Researcher: The target is the bacterial copper-sensing repressor CsoR: MTRTTDLGQETVDNILKRLRRIEGQVRGLQKMVAEGRPCDEVLTQMTATKKAMEAAATLILHEFLNVCAAEVSEGKVNPKKPEEIATMLKKFI

The starting antibody Fv, numbered sequentially along each chain, is: VH: QVQLQESGPGLVKPSETLSLTCTVSGYSINPWSILGWIRQPPGKGLEWIGSIFFGTLTLYNPSLKTRVTISVDTSKNQFSLKLSSVTAADTAVYYCARARLRYSEAVARLYVLFDIWGQGTMVTVSS VL: QSALTQPPSASGSPGQSVTISCTGTSSDIDLADFISWYQQHPGKAPKLMIYEVSKRPSGVPDRFSGSKSGNTASLTVSGLQAEDEADYYCSSHERKRGGVFGGGTKLTVL

Here is the predicted structure of the unmutated complex.
Amino acid sequence: MTRTTDLGQETVDNILKRLRRIEGQVRGLQKMVAEGRPCDEVLTQMTATKKAMEAAATLILHEFLNVCAAEVSEGKVNPKKPEEIATMLKKFI
Amino acid sequence: QVQLQESGPGLVKPSETLSLTCTVSGYSINPWSILGWIRQPPGKGLEWIGSIFFGTLTLYNPSLKTRVTISVDTSKNQFSLKLSSVTAADTAVYYCARARLRYSEAVARLYVLFDIWGQGTMVTVSS
Amino acid sequence: QSALTQPPSASGSPGQSVTISCTGTSSDIDLADFISWYQQHPGKAPKLMIYEVSKRPSGVPDRFSGSKSGNTASLTVSGLQAEDEADYYCSSHERKRGGVFGGGTKLTVL
Repeated sequence: MTRTTDLGQETVDNILKRLRRIEGQVRGLQKMVAEGRPCDEVLTQMTATKKAMEAAATLILHEFLNVCAAEVSEGKVNPKKPEEIATMLKKFI
Repeated sequence: QVQLQESGPGLVKPSETLSLTCTVSGYSINPWSILGWIRQPPGKGLEWIGSIFFGTLTLYNPSLKTRVTISVDTSKNQFSLKLSSVTAADTAVYYCARARLRYSEAVARLYVLFDIWGQGTMVTVSS
Repeated sequence: QSALTQPPSASGSPGQSVTISCTGTSSDIDLADFISWYQQHPGKAPKLMIYEVSKRPSGVPDRFSGSKSGNTASLTVSGLQAEDEADYYCSSHERKRGGVFGGGTKLTVL
């Protein structure tokens, strides 16, 4: 089973950087709601946070596919993994 | 070296099904392969028809979606295109192509890049 | 098609530079950020020249370069040579339509 640690340290650091940014965005949204900010302003920032999460997920999926492709070319076969990944890929293409 | 070659009838009657096969040589189609079909009407530009990912997930051009089927036969190292209910507007050179799934960091999106193309085969739809 | 717009033609003299534009018209923001460019000589299959705006595949000379500004990507051919006379297509990926191609630009070398 491919783990995030299999993606390489540079990739892991990039994923973590993106997740830390998203954490800050969620904290900002909490503050905006608690302070009674206009709903349209809150929804605009929530849309940005949703986009940031999608970007992080796409990065993880791409690097996961790279690891899977490398395993196949090395003769390491996992016959069920392509179907599982195809289901996830549908949301991002 | 990797090569793709289209084959099939050059003439198809209106309302019938256009059926093409792409034979792959220089590598074996595997569960991670991404393959596509593109066409070009005479004197006009390129039009993406559809792609098949991992032998199971298809993505079709919405303008053709109801008429298109793409499939893979790994035992023959081939993949195919069927386009039903053809008209003269479907007259074109048909290309098969191998695709790579790429990631654009600038927009954080996946996209498909066609890095190896077949030579193309002309299909004429005429009575 | 409607998602990517290219001029129908461009021309230049040998040794000069020519730039071909590709403008996204879709609501899918940033189509220009992952534009690919294909060269097609008459009777031949397209050949990938540029991907991800400005990256060159191995074997493509550096006189072919790509850039973008806003929602417009550009292919620049410098040191223009007779064999550069061809049709050039931009391509991108649009979520609602999948892969898309521009209408093509016929480059004439004078």

Where does it sit?

Modeller: These structures and outcomes are all predictions, with no measurements behind them. The site is largely helical and hydrophobic. Heavy-chain CDR-H1 and CDR-H2 cover the target from Leu65 to its terminal Ile93, while CDR-H3 reaches target Ala55, Thr58 and His62. Light-chain Arg95 forms a salt bridge with target Glu54.

Researcher: With heavy-chain Leu110 to Phe and light-chain Lys96 to Gly, is the variant a tighter or a looser binder?

Modeller: Tighter, by prediction, so it becomes the incumbent. In CDR-H3, the leucine touches target Thr58 and His62; the larger ring adds Leu61, Leu65 and Leu89. Light-chain Gly96 gains a backbone hydrogen bond to target Ile93, where lysine had no steady contact. Either replacement could be responsible.

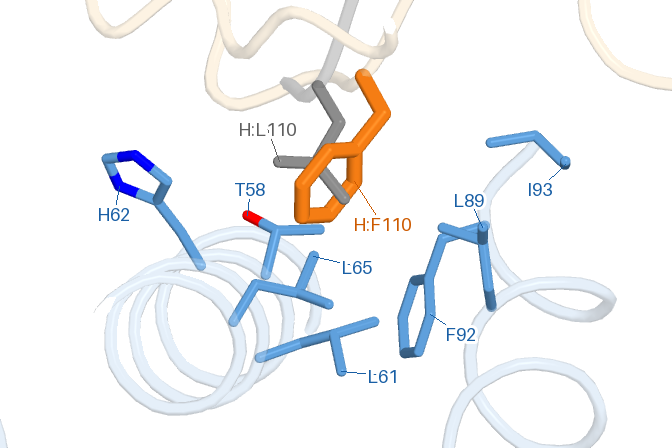
Heavy-chain Leu110 to Phe beside target Leu61, Leu65 and Leu89, with the old side chain gray, the new orange and the target blue. The close-ups each come from a single predicted structure, whose polar contacts are dashed; the text goes by what most predictions agree on, which may be fewer bonds.

Researcher: Would heavy-chain Leu57 to Asp and Tyr103 to Ser, with light-chain Arg95 to Lys, disrupt binding?

Modeller: Yes, severely, in the prediction, and no reliable pose emerges. In the incumbent, heavy-chain Leu57 rests on target Ala86 and Lys90, and heavy-chain Tyr103 covers target Thr58 and His62. Small polar residues may strip away that packing, while lysine may alter the Glu54 salt bridge.

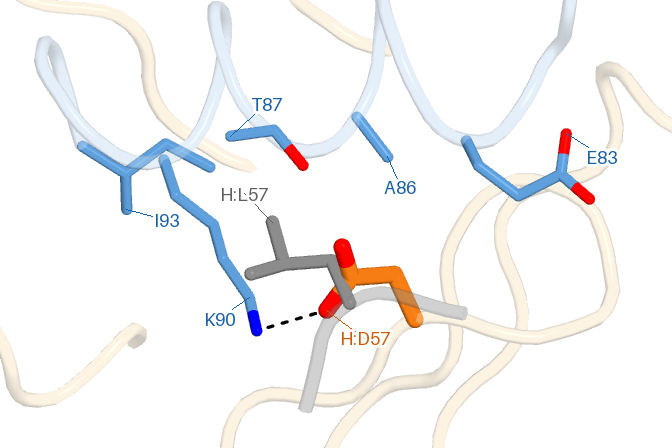
Heavy-chain Leu57 to Asp near target Ala86 and Lys90.

Researcher: Is binding better after heavy-chain Tyr103 to Leu and Ala108 to Gly?

Modeller: No, it is predicted to be worse. Leucine adds target Leu59 but cannot make tyrosine's hydrogen bond to Thr58. Glycine keeps a backbone bond to Thr58 but loses the contact with Ala55. Both losses could matter.

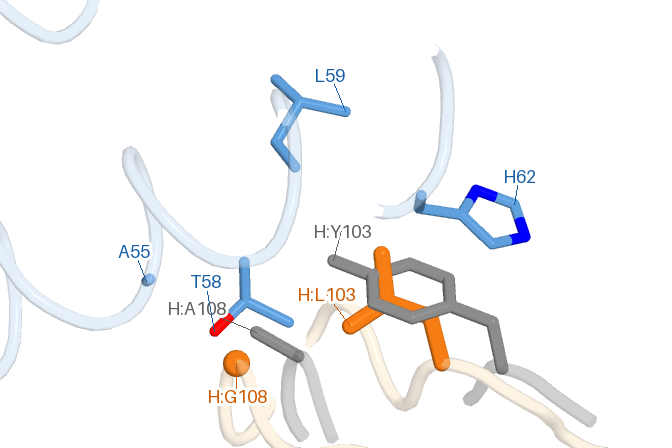
Heavy-chain Tyr103 to Leu and Ala108 to Gly beside target Ala55, Thr58 and Leu59.

Researcher: Does light-chain Ile29 to Pro tighten or loosen binding?

Modeller: Predicted binding tightens, and this is the new incumbent. The contacts don't explain it: neither residue steadily touches the target, and the light-chain Gly96 hydrogen bond disappears. Proline might stiffen CDR-L1.

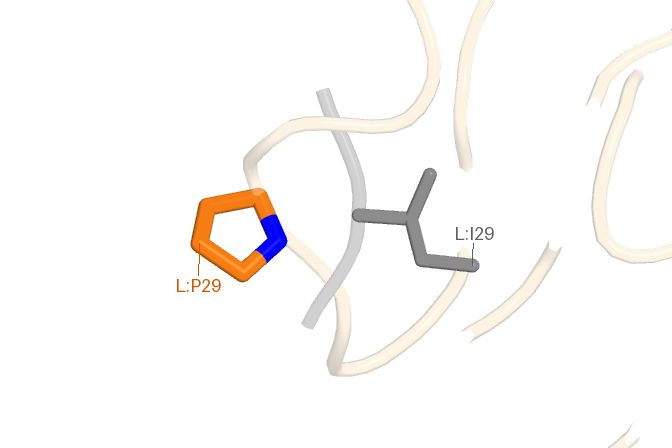
Light-chain Ile29 to Pro, with no target residue close enough to draw.

Researcher: Would heavy-chain Arg100 to Val and Tyr103 to Met disrupt binding?

Modeller: Yes, modelled binding weakens. Position 100 has no steady target contact either way. Methionine, like leucine, reaches target Leu59 but gives up the hydrogen bond to Thr58.

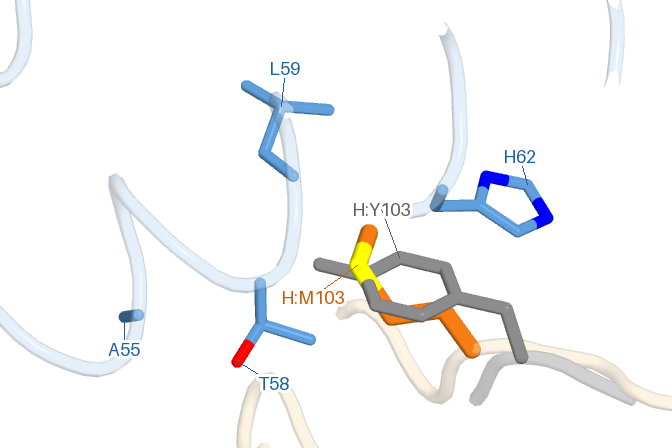
Heavy-chain Tyr103 to Met beside target Thr58, Leu59 and His62.

Researcher: Do heavy-chain Phe54 to Ile, Leu57 to Phe and Ala108 to Ser improve binding?

Modeller: No, it is predicted to be far worse. Heavy-chain Phe54 lies against target Leu65, Pro82, Ile85, Ala86 and Leu89, and isoleucine holds none of them steadily. The new ring at 57 gains Ala86 and Leu89, while serine loses the backbone bond to Thr58. Vacating the hydrophobic patch is the likeliest cost, though it isn't isolated.

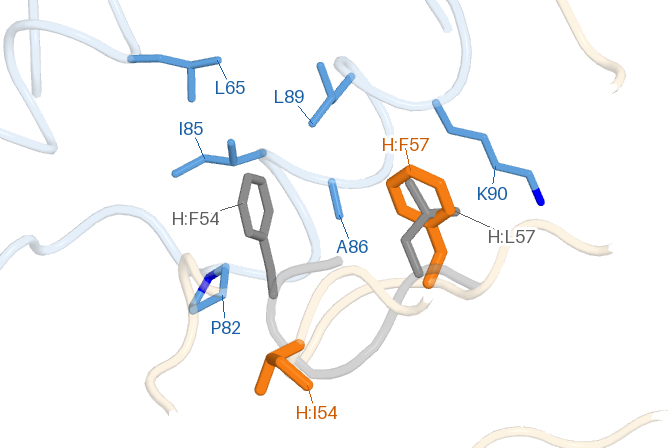
Heavy-chain Phe54 to Ile and Leu57 to Phe near target Ile85, Ala86 and Leu89.

Researcher: Is the variant with heavy-chain Pro31 to Ile and Phe54 to His tighter or looser?

Modeller: Far looser, by prediction, with no dependable placement. The proline rests on target Pro82 and may shape CDR-H1. Histidine keeps a ring at 54, but a polar one, probably ill suited to that greasy patch.

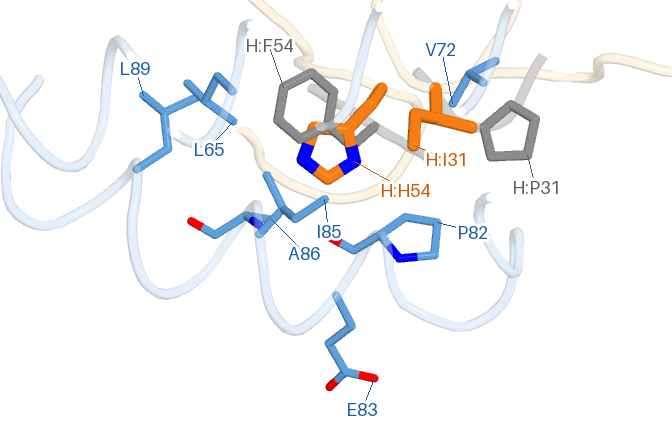
Heavy-chain Pro31 to Ile and Phe54 to His near target Pro82, Ile85 and Leu89.

Researcher: Would heavy-chain Tyr103 to Met alone disrupt binding?

Modeller: Yes, computed binding is weaker. Target Thr58 loses its hydrogen bonds to both the tyrosine and the heavy-chain Ala108 backbone. Added packing on target Leu59 apparently doesn't compensate.

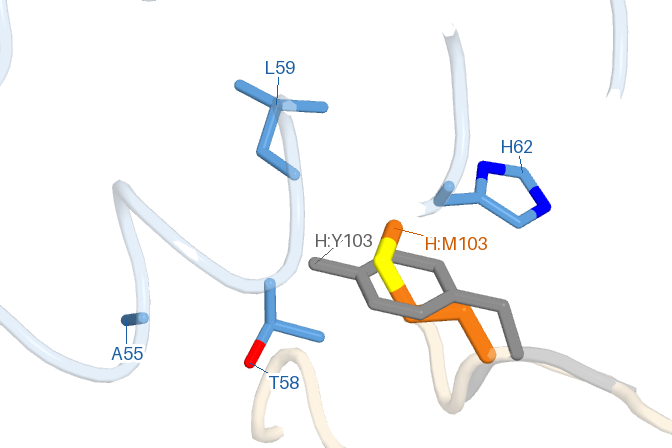
Heavy-chain Tyr103 to Met near target Ala55, Thr58, Leu59 and His62.

Researcher: Is binding better after heavy-chain Trp32 to Ile and Val112 to Trp, with light-chain His93 to Leu?

Modeller: It is predicted to be much worse, and the pose is unresolved. Heavy-chain Trp32 spans target Cys68, Val72, Lys81, Pro82 and Ile85, probably too broad a surface for isoleucine. Leucine cannot make the histidine's hydrogen bond to the target Ile93 backbone, and tryptophan may crowd a spot where valine only grazes Ile93.

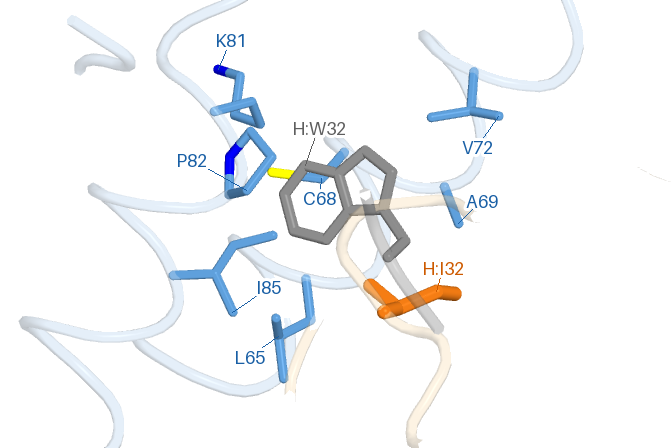
Heavy-chain Trp32 to Ile near target Cys68, Val72, Pro82 and Ile85.

Researcher: Tighter or looser with heavy-chain Leu57 to Ile and Phe110 to Thr, plus light-chain Arg95 to His?

Modeller: Much looser, the prediction says, with no credible pose. Threonine is small and polar for the leucine-rich surface under heavy-chain Phe110, and histidine is unlikely to keep the salt bridge to target Glu54. The change at 57, beside target Lys90, looks milder, but the effects can't be separated.

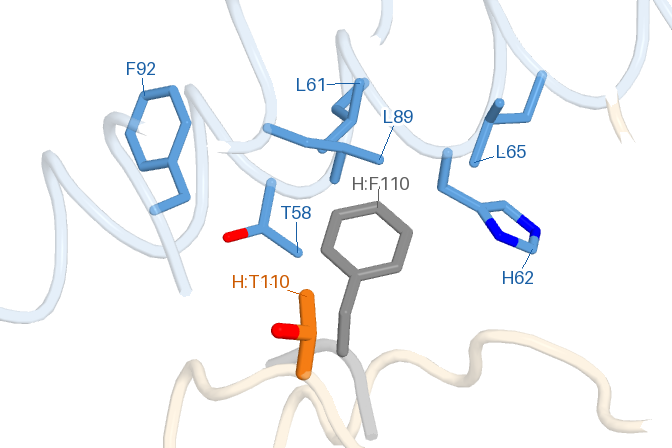
Heavy-chain Phe110 to Thr near target Leu61, Leu65 and Leu89.

Researcher: Would heavy-chain Leu57 to Phe and Tyr103 to Asn disrupt binding?

Modeller: Yes, predicted binding falls sharply, leaving no trustworthy pose. Asparagine can form hydrogen bonds but probably lacks the reach to cover target Thr58 and His62. The bulkier ring near target Lys90 may contribute too.

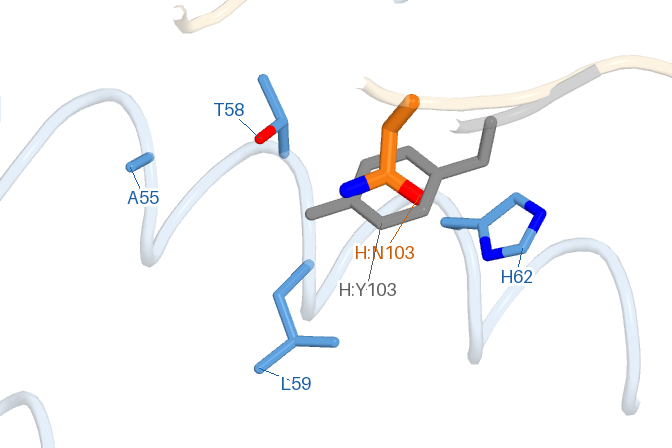
Heavy-chain Tyr103 to Asn near target Thr58 and His62.

Researcher: Does binding improve after heavy-chain Trp32 to Leu, Phe53 to Asp and Phe110 to Lys?

Modeller: No, it is modelled as far worse, without a settled pose. All three aromatic contacts go, including heavy-chain Phe53 on target Leu89 and Ile93. Two become charges facing hydrophobic surface, where shedding water is likely costly.

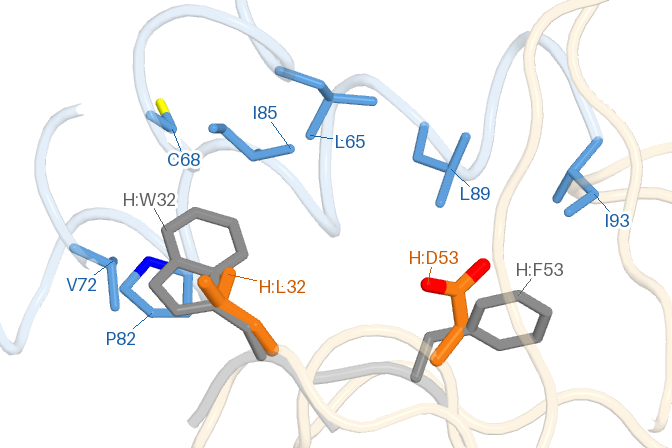
Heavy-chain Trp32 to Leu and Phe53 to Asp, laid onto the incumbent's pose near target Val72, Ile85, Leu89 and Ile93.

Researcher: Is the variant with heavy-chain Phe53 to Glu and light-chain His93 to Ser tighter or looser?

Modeller: Far looser, by prediction, and it can't be placed reliably. Both original residues hold target Ile93. Glutamate brings charge to a nonpolar contact, and serine may be too short for histidine's hydrogen bond.

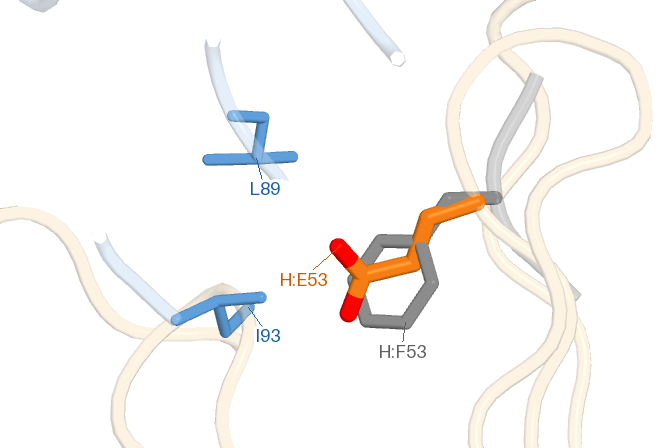
Heavy-chain Phe53 to Glu, laid onto the incumbent's pose near target Leu89 and Ile93.

Researcher: Would heavy-chain Arg100 to Val alone disrupt binding?

Modeller: No, predicted binding looks about the same, and the incumbent stays. Neither residue steadily contacts the target. This points to methionine as the cost in their earlier pairing.

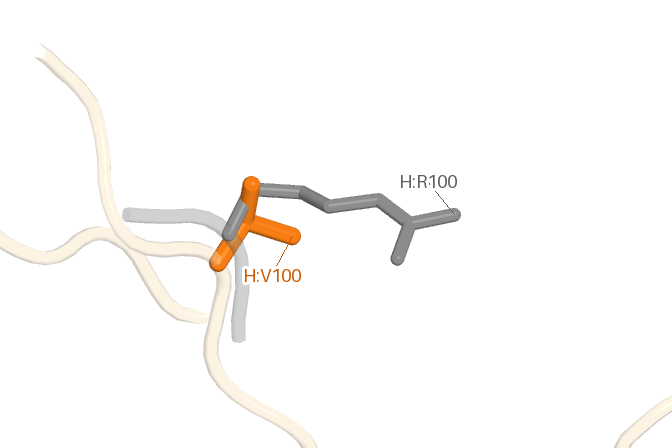
Heavy-chain Arg100 to Val, with no target residue close enough to draw.

Researcher: Is binding better after heavy-chain Tyr103 to Met and Ala108 to Glu, with light-chain Gly98 to Ser?

Modeller: Better, yes, in the prediction, and all three enter the incumbent. Glutamate keeps target Ala55 and adds a salt bridge to Arg18. Methionine again trades the Thr58 hydrogen bond for Leu59, and serine has no steady contact. Light-chain Arg95 leaves target Glu54, and light-chain His93 loses its hydrogen bond. Since methionine alone is unfavorable, the new salt bridge plausibly drives the gain, though no variant isolates it.

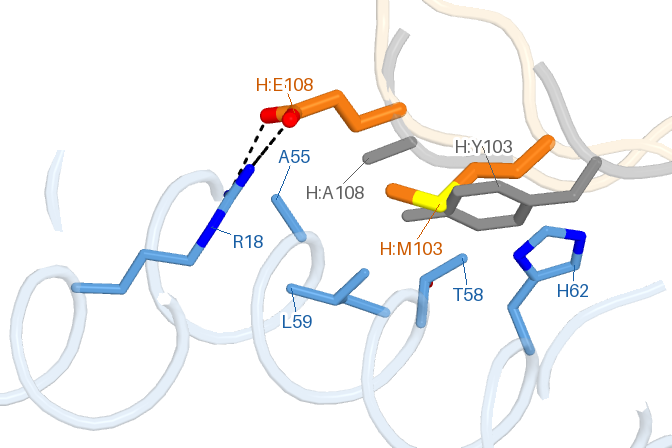
Heavy-chain Tyr103 to Met and Ala108 to Glu near target Arg18, Ala55 and Thr58.

Researcher: Does heavy-chain Phe54 to Trp make a tighter or a looser binder?

Modeller: A looser one, by prediction. Both rings touch target Leu65, Ile85, Ala86 and Leu89, so the contacts don't explain it. The larger ring may simply fit less comfortably.

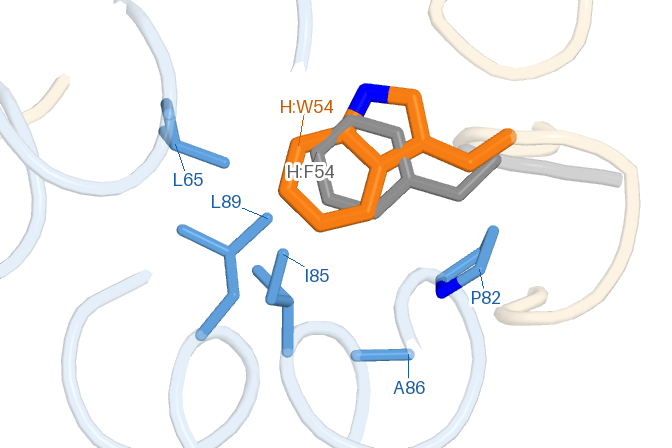
Heavy-chain Phe54 to Trp beside target Leu65, Ile85, Ala86 and Leu89.

Researcher: Would heavy-chain Leu101 to Phe and Phe110 to Ile disrupt binding?

Modeller: Yes, modelled binding drops steeply. The ring at 101 keeps target Leu89 and adds Leu65, but isoleucine at 110 loses Leu89 and Phe92. Moving the ring apparently doesn't replace that reach, though crowding at 101 is also possible.

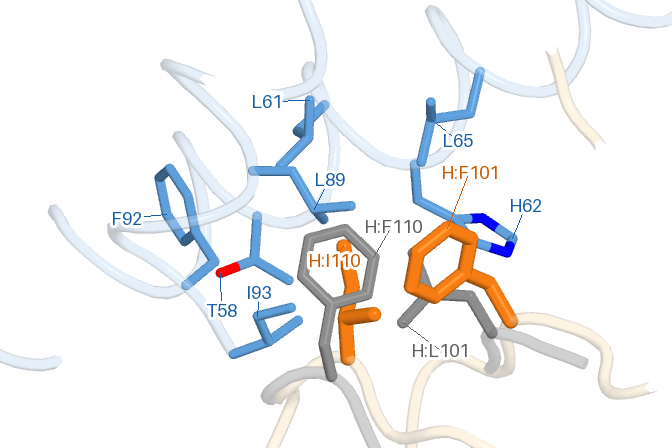
Heavy-chain Leu101 to Phe and Phe110 to Ile near target Leu65, Leu89 and Phe92.

Researcher: Is binding better after light-chain Arg95 to Met?

Modeller: No, it is predicted to be far worse. In the incumbent, this arginine hydrogen-bonds to the backbone of target Lys91 and Phe92. Methionine keeps Ile93 and adds Leu89 but cannot donate those bonds, which probably anchor the helix end. Heavy-chain Phe53 also loses target Ile93.

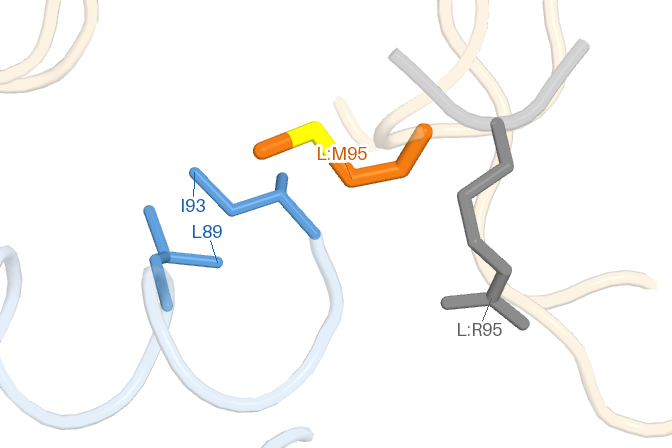
Light-chain Arg95 to Met near target Leu89 and Ile93, with the incumbent laid onto the variant's pose.

Researcher: Which design is best overall?

Modeller: The incumbent, with heavy-chain Met103, Glu108 and Phe110 and light-chain Pro29, Gly96 and Ser98. It is predicted to bind far better than the start, with moderate confidence in its interface.

Its sequence is: VH: QVQLQESGPGLVKPSETLSLTCTVSGYSINPWSILGWIRQPPGKGLEWIGSIFFGTLTLYNPSLKTRVTISVDTSKNQFSLKLSSVTAADTAVYYCARARLRMSEAVERFYVLFDIWGQGTMVTVSS VL: QSALTQPPSASGSPGQSVTISCTGTSSDPDLADFISWYQQHPGKAPKLMIYEVSKRPSGVPDRFSGSKSGNTASLTVSGLQAEDEADYYCSSHERGRSGVFGGGTKLTVL

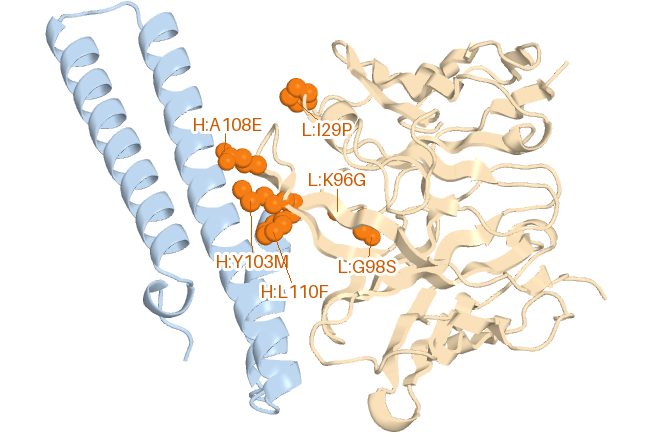
The final complex, target pale blue and binder pale orange, with side chains that differ from the start as orange spheres.

Researcher: What does this target want from a binder?

Modeller: The predictions favor aromatic cover for its hydrophobic helices: heavy-chain Trp32 over target Cys68, Pro82 and Ile85, and phenylalanines at heavy-chain 53, 54 and 110 around target Leu89. Much of that evidence comes from combined replacements.

At the edges, they favor light-chain Arg95 bonding to the backbone near the target's end, and probably heavy-chain Glu108 opposite target Arg18. Heavy-chain 103 suits a long side chain over target Thr58 and His62: tyrosine beats methionine in isolation, though methionine serves in the final combination. Light-chain Pro29 helps without direct contact.

They argue against shrinking the aromatic residues or swapping them for charges, enlarging heavy-chain Phe54 to tryptophan, and trading light-chain Arg95's hydrogen bonds for hydrophobic packing.